# Reshaping a nanobody against the ribonuclease P protein component

Our target was the ribonuclease P protein component: MTASGLTASFPKSNRIQASADFRTNRDNGQRLAKGCLLANWQTLPTGSPSRLGVVTSRRIGKATIRNQARRMIRECFRLHRQALLKPVNLVLVARQSIASRGFHSVERDFLRLLKKTDLLPDSTSAVYQTETSKR

The starting nanobody, numbered sequentially along its chain, was: EVQLVESGGGLVQPGGSLRLSCAASGGTFGSYWMGWFRQAPGKEREFVAAILMGVDITAYADSVKGRFTISADNSKNTAYLQMNSLKPEDTAVYYCAKLYNGRPDDWGQGTLVTVSS

Every structure and every effect on binding here was computed, and none was measured.

## 1. Position 29 in CDR1

We began with phenylalanine 29 to leucine. The binder's Phe29 lay against the target's Leu6, Ala8, Arg78 and Leu79, and its backbone hydrogen-bonded to Gln82. Swap in leucine, and we ended up with a weaker predicted binder.

Leu29 only grazed Arg78 and Leu79, and the hydrogen bond was gone. The binder's Trp33 gained contact with the target's Leu85, but that apparently did not compensate.

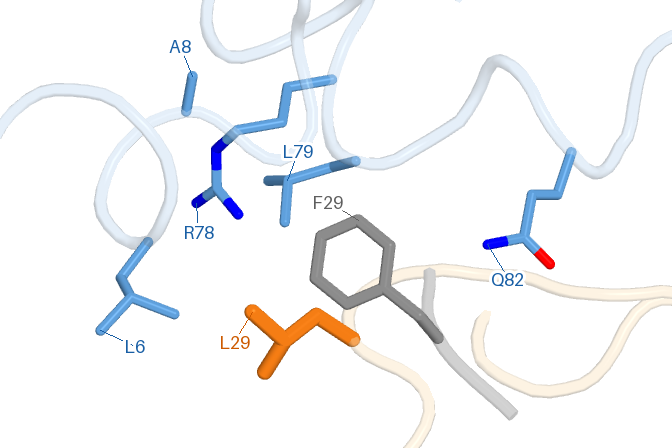
Phenylalanine 29 to leucine (old side chain gray, new one orange), with the target's Leu6, Ala8, Arg78, Leu79 and Gln82 in blue. These views use one predicted model apiece and draw its polar contacts as dashes; some don't hold up in repeat predictions, and the text doesn't count them.

## 2. A charge at position 29

What about phenylalanine 29 to lysine, facing that same largely hydrophobic patch? The predicted consequence was greatly weakened binding.

Lys29 merely brushed the target's Ala8 and Leu79. Its backbone lost hold of Gln82, as did the binder's Lys98 and Tyr100. A positive charge near the target's Arg78 may have added to the cost.

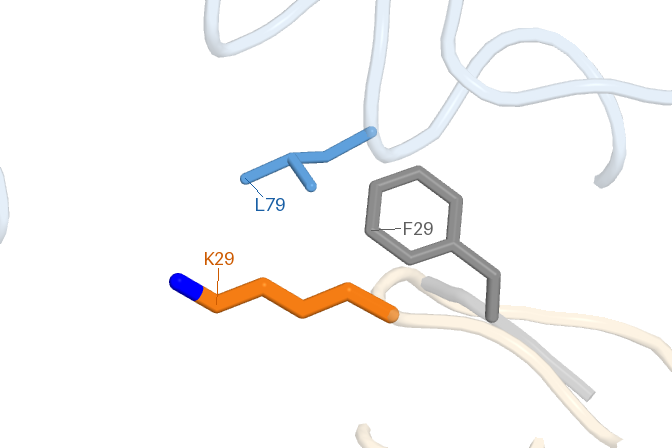
Phenylalanine 29 to lysine beside the target's Leu79, with the old binder overlaid on the new pose.

## 3. Positions 29, 30 and 102

This candidate combined phenylalanine 29 to tyrosine, glycine 30 to serine and, in CDR3, glycine 102 to tyrosine. Alongside Phe29, Gly30 skimmed the target's Leu79, while Gly102 lightly touched Leu84, Leu85 and Val127 through Gln129. The variant showed sharply reduced predicted binding.

It could not be placed reliably on the target, and we could not blame any single replacement.

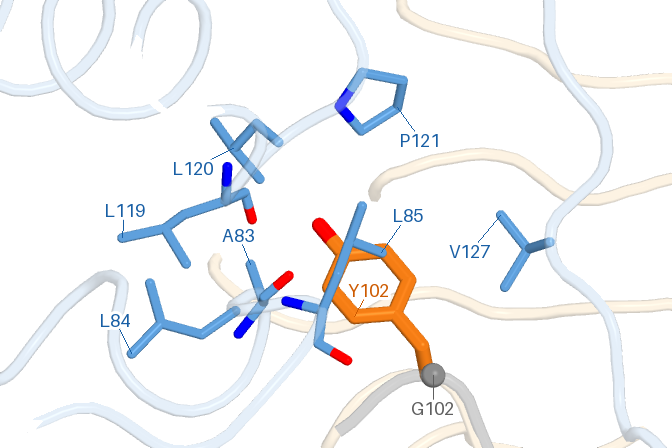
Glycine 102 to tyrosine, overlaid on the earlier pose near the target's Ala83 to Leu85, Leu119 to Pro121 and Val127.

## 4. Position 30 in CDR1

Next came glycine 30 to leucine, at that glancing contact with the target's Leu79. With this replacement, the complex was expected to form far less readily.

Leu30 did settle against Arg78 and Leu79, but the binder shifted and its Phe29 lost Leu79. The added bulk probably displaced its neighbor.

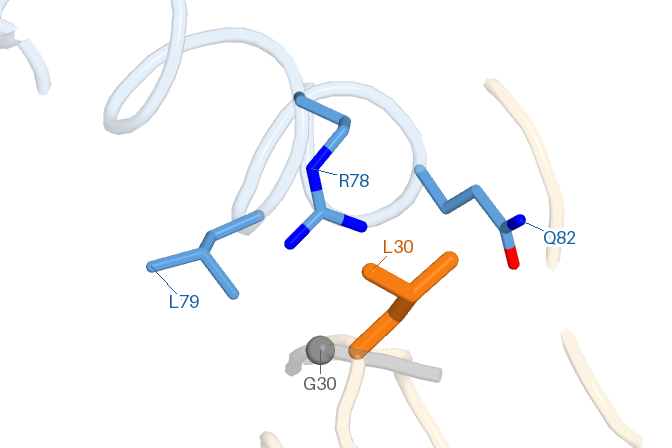
Glycine 30 to leucine, with the target's Arg78, Leu79 and Gln82.

## 5. Position 102 in CDR3

Now take glycine 102 to asparagine, where the loop passed the target's Leu85 and Val127. Swap that in, and the modelled binder came out much weaker.

No dependable pose emerged. Perhaps the loop had no room for a side chain, or needed a bend that glycine allows.

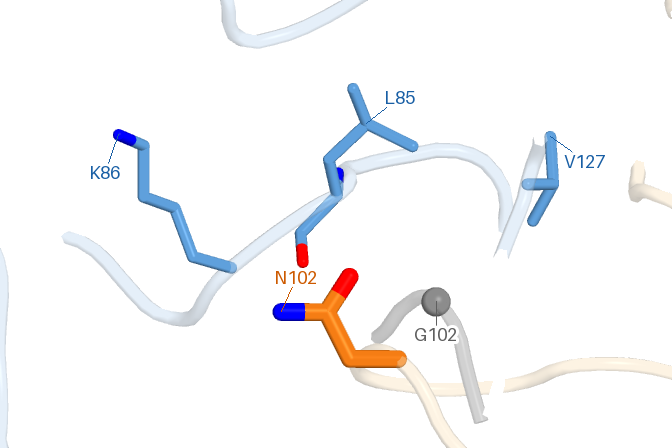
Glycine 102 to asparagine, overlaid on the earlier pose near the target's Leu85, Lys86 and Val127.

## 6. Position 52 in CDR2

We moved to leucine 52 to isoleucine, a residue resting on the target's Ala83. The computed consequence was weakened binding.

Ile52 still met Ala83, but the pose moved. Isoleucine branches closer to the backbone, so shape may have mattered even with hydrophobicity preserved.

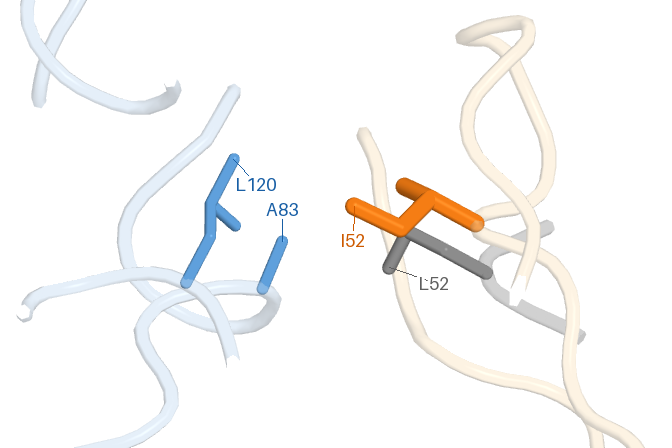
Leucine 52 to isoleucine, with the target's Ala83 and Leu120.

## 7. Position 34 in CDR1

Then came methionine 34 to leucine, at a position with no lasting target contact. This variant showed improved predicted binding and became the working design.

Leu34 also stayed off the target, but the binder's Arg103 gained a salt bridge with the target's Glu131. Position 34 usually points into a nanobody's core, so the effect may have come through internal packing.

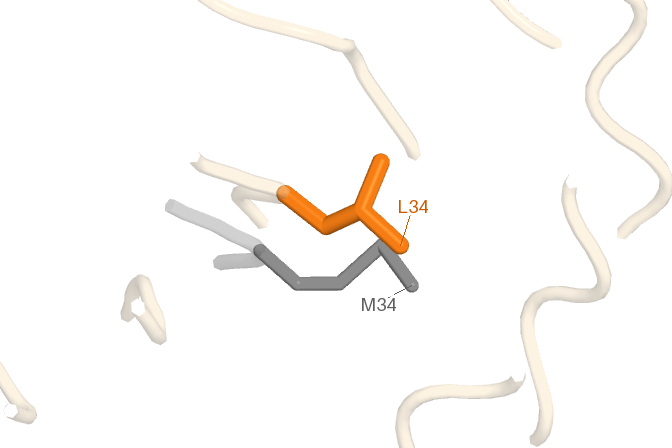
Methionine 34 to leucine, with no target residue close enough to draw.

## 8. Positions 98, 101 and 104

In CDR3, we combined lysine 98 to phenylalanine, asparagine 101 to tryptophan and proline 104 to valine. Lys98 hydrogen-bonded to the target's Gln82, Asn101 lay against Lys86 and Pro87, and Pro104 had no regular partner. The resulting complex was predicted to form less readily.

In a shifted pose, Trp101 met the target's Arg81, Val104 met Tyr128, and Trp33 reached Leu120. However, Phe98 held nothing, and the Arg103 salt bridge disappeared. The lost polar interactions may have outweighed the new packing.

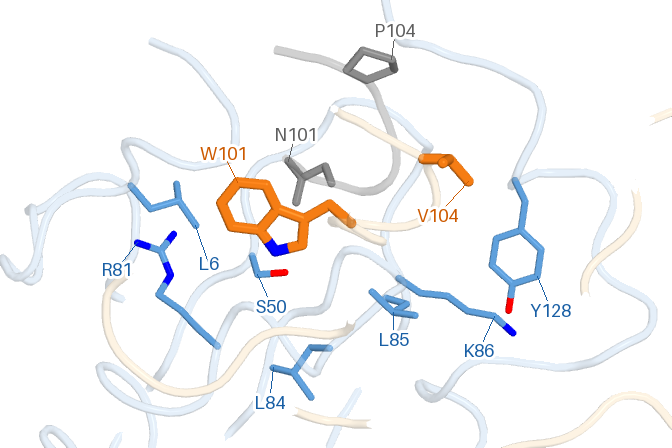
Asparagine 101 to tryptophan and proline 104 to valine, with target residues including Arg81, Lys86 and Tyr128.

## 9. A branched residue at position 29

Consider phenylalanine 29 to isoleucine. In the working design, Phe29's steady contact was its backbone hydrogen bond to the target's Gln82. Swapping in isoleucine left us with a weaker predicted binder.

Ile29 only skimmed Leu79 and, like leucine, lost that bond. Being hydrophobic was apparently not enough.

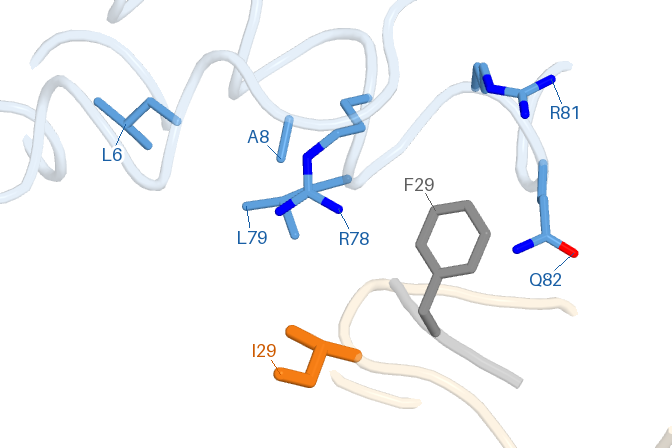
Phenylalanine 29 to isoleucine, with target residues including Arg78, Leu79 and Gln82.

## 10. Position 98 in CDR3

Lysine 98 to arginine kept the charge on a residue that hydrogen-bonded to the target's Gln82. The modelled consequence was severely weakened binding.

Arg98 hardly reached Gln82, and the pose shifted. The binder's Phe29 lost its hydrogen bond, and Asn101 left the target's Lys86 and Pro87. Arginine's broader tip probably fitted poorly here.

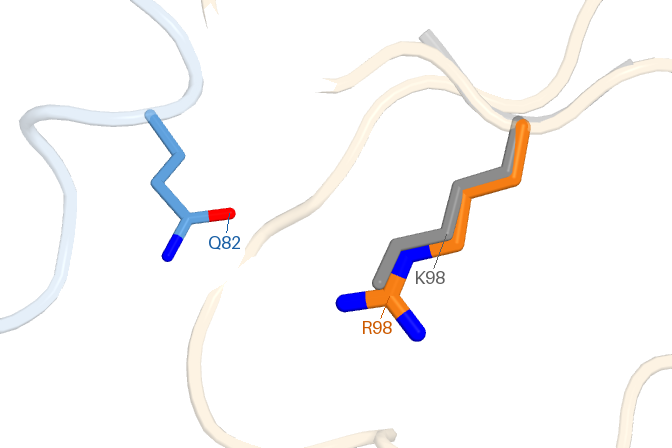
Lysine 98 to arginine beside the target's Gln82, with the old binder overlaid on the new pose.

## 11. Positions 29, 30 and 101

This candidate joined phenylalanine 29 to serine, glycine 30 to asparagine and asparagine 101 to tyrosine. The old residues touched the target's Gln82, Leu79 and the Lys86–Pro87 pair, respectively. The variant showed greatly reduced predicted binding.

No trustworthy pose remained to interpret, although position 30 was a suspect, given its earlier response to leucine.

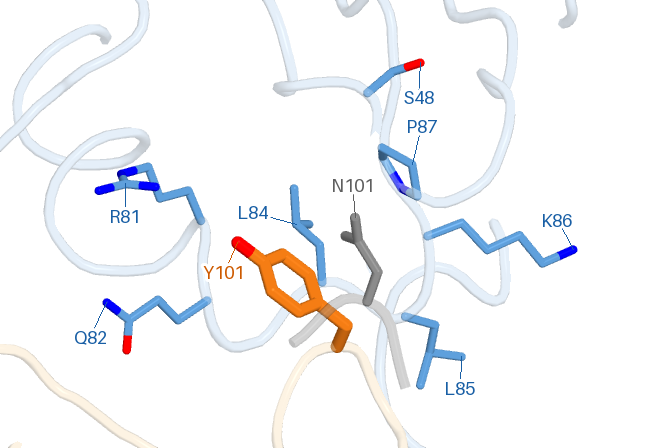
Asparagine 101 to tyrosine, with target residues including Ser48, Lys86 and Pro87.

## 12. The backbone at position 29

Phenylalanine 29 to proline altered the very backbone that bonded to the target's Gln82. With proline in place, the complex was expected to form much less readily.

Pro29 made no stable contact, and the binder's Asn101 lost the target's Lys86. Proline lacks an amide hydrogen and restricts the backbone, and either feature could have broken the bond.

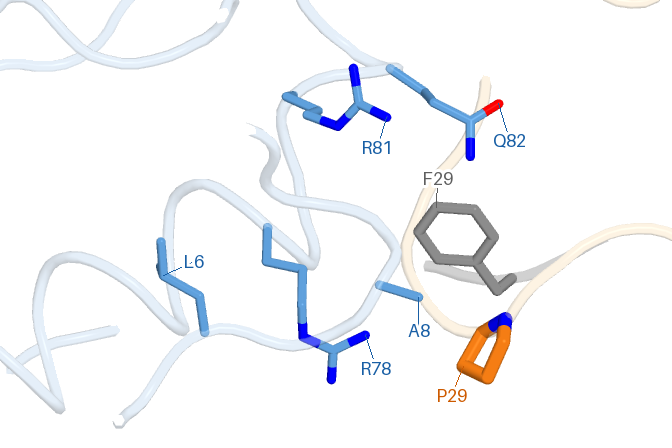
Phenylalanine 29 to proline, with target residues including Leu6, Arg78 and Gln82.

## 13. Positions 33, 101 and 105

Here we combined tryptophan 33 to phenylalanine in CDR1 with asparagine 101 to glutamine and aspartate 105 to threonine in CDR3. Trp33 hydrogen-bonded to the backbone of the target's Ala83 and lay against Ala83, Leu85 and Pro121. Asn101 touched Lys86 and Pro87, while Asp105 had no steady partner. Swap these in, and we had a stronger predicted binder, our new working design.

The pose shifted. Phe33 gave up the hydrogen bond but covered the target's Ala83, Leu120 and Pro121. Gln101 kept Pro87 and hydrogen-bonded to the backbones of Gly47 and Ser48, while Thr105 stayed clear.

Elsewhere, the binder's Phe37 met Thr130 and its Gly102 formed a backbone-to-backbone bond with Gln129, though the Arg103 salt bridge was lost. Glutamine's longer reach plausibly helped, but no candidate separated these replacements.

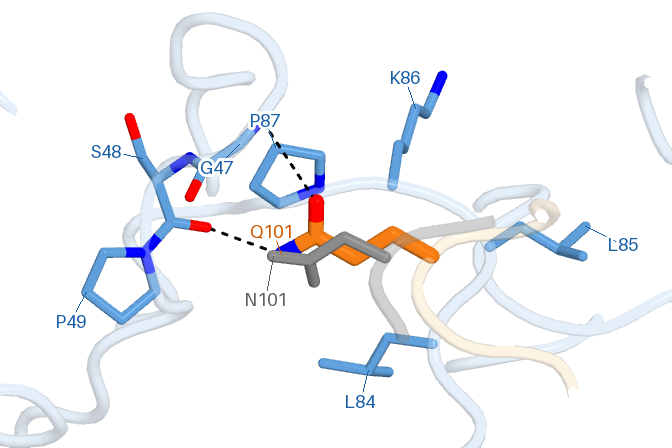
Asparagine 101 to glutamine, with the target's Gly47 to Pro49 and Leu84 to Pro87.

## 14. A small residue at position 29

We then tried phenylalanine 29 to serine alone. Phe29 now leaned on the target's Arg78 and still bonded to Gln82. The predicted consequence was essentially preserved binding, and the working design stayed unchanged.

Ser29 gave up the packing but kept the backbone hydrogen bond, which leucine, lysine, isoleucine and proline had all lost. That bond may have mattered more than the ring, although those candidates came from earlier designs.

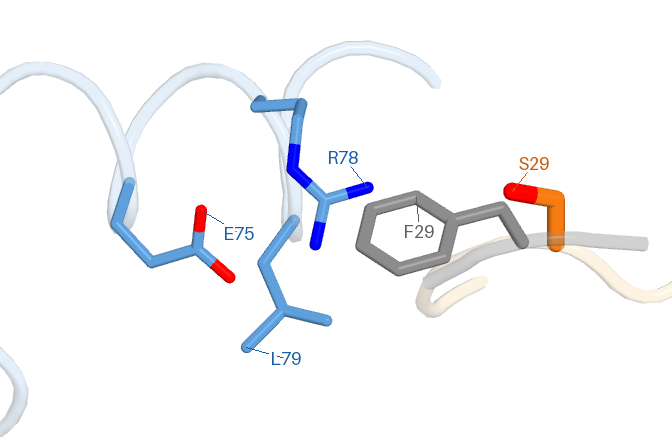
Phenylalanine 29 to serine, with the target's Glu75, Arg78 and Leu79.

## 15. Position 99 in CDR3

Next was leucine 99 to phenylalanine, at a contact with the target's Tyr128. The variant showed practically unchanged predicted binding, so we kept leucine.

Phe99 also rested on Tyr128, while the binder's Phe37 and Gly102 lost Thr130 and Gln129. Those contacts seemed dispensable.

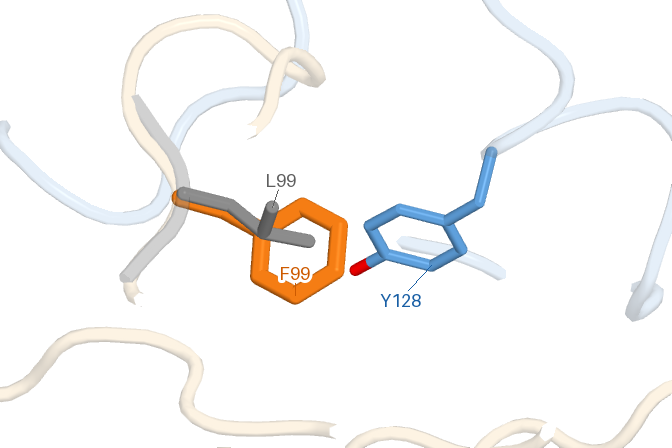
Leucine 99 to phenylalanine, with the target's Tyr128.

## 16. A flexible residue at position 99

Leucine 99 to methionine put a more flexible chain at that same Tyr128 contact. The complex was expected to form about as readily, and again leucine stayed.

Met99 left the target's Tyr128 and only brushed Gln82, suggesting that this packing contributed little.

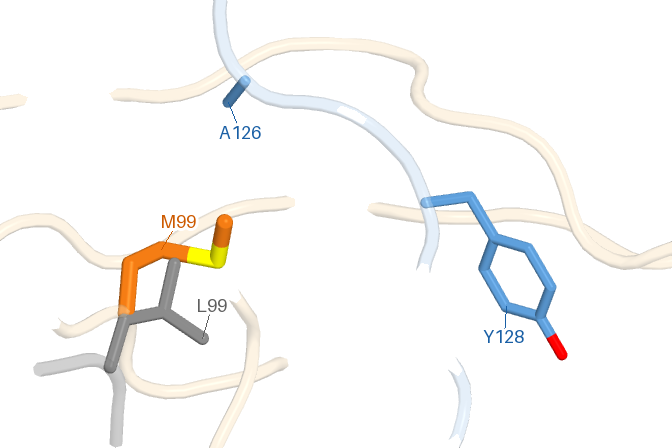
Leucine 99 to methionine, with the target's Ala126 and Tyr128.

## 17. Position 56 in CDR2

Aspartate 56 to glycine changed a residue with no persistent target contact. Swap in glycine, and the modelled binder ended up stronger, so this became the working design.

Gly56 made no steady contact either, so the contacts did not explain the result. Glycine may have eased a turn in the loop.

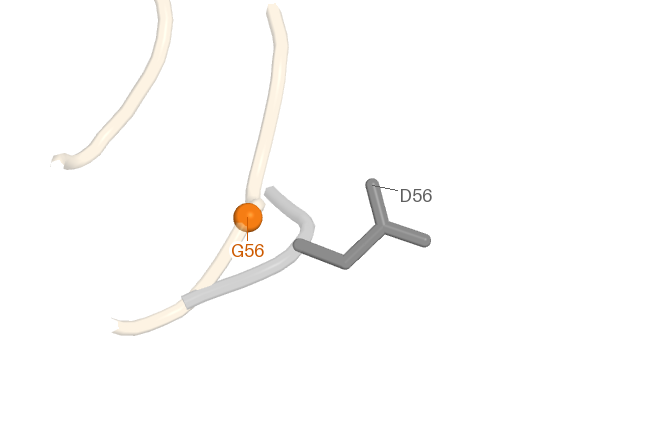
Aspartate 56 to glycine, with no target residue close enough to draw.

## 18. Position 100 in CDR3

We turned to tyrosine 100 to glutamine, where the ring lay against the target's Gln82. The computed consequence was weakened binding.

Gln100 only grazed Gln82, and the binder's Gln101 lost its bond to the target's Gly47 backbone. The broad ring had probably both covered Gln82 and steadied the loop.

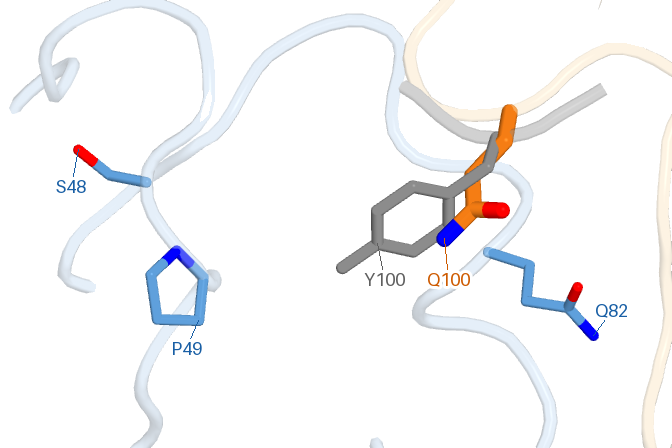
Tyrosine 100 to glutamine, with the target's Ser48, Pro49 and Gln82.

## What this target wanted

The best design overall was candidate 17, predicted to bind far better than the start through a confidently modelled interface. It carried methionine 34 to leucine, tryptophan 33 to phenylalanine, asparagine 101 to glutamine, aspartate 105 to threonine and aspartate 56 to glycine.

Its sequence was: EVQLVESGGGLVQPGGSLRLSCAASGGTFGSYFLGWFRQAPGKEREFVAAILMGVGITAYADSVKGRFTISADNSKNTAYLQMNSLKPEDTAVYYCAKLYQGRPTDWGQGTLVTVSS

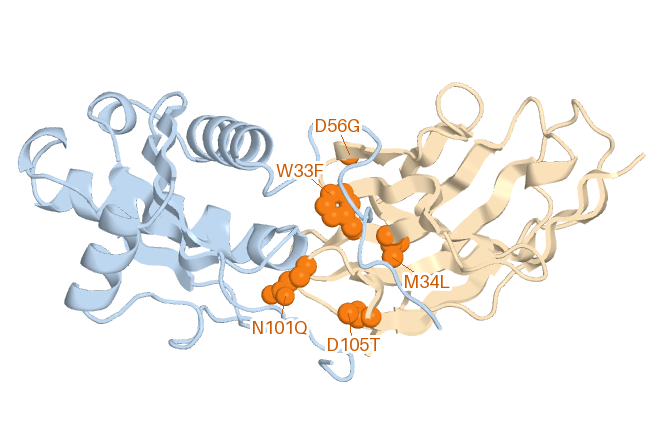
The whole final complex, target pale blue and binder pale orange, with side chains that differ from the start as orange spheres.

The predictions favored a binder centered on the target's stretch from Arg78 to Pro87. Gln82 took hydrogen bonds from the binder's Thr28 and the backbone of Phe29, and lay against Tyr100. The binder's Ser31 bonded to Leu79 and His80, while its Phe33 and Leu52 covered Ala83.

In CDR3, Gln101 bonded to the target's backbone at Gly47, Ser48 and Leu84, and Gly102 did so at Leu85. The framework's Phe37 and Phe47 rested on the target's Tyr128, though neither was varied.

For side chains, the predictions favored glycine at binder positions 30, 56 and 102, leucine at 34 and 52, and an aromatic ring at 100. Lysine beat arginine at 98, although its bond to Gln82 was not among the final contacts. Phe33, Gln101 and Thr105 were supported only as a set. Position 99 accepted several hydrophobic residues, and position 29 took phenylalanine or, in a later design, serine.

They argued against crowding positions 30 and 102, disturbing the backbone bond from position 29 to the target's Gln82, and assuming that a chemically similar replacement would fit the same space.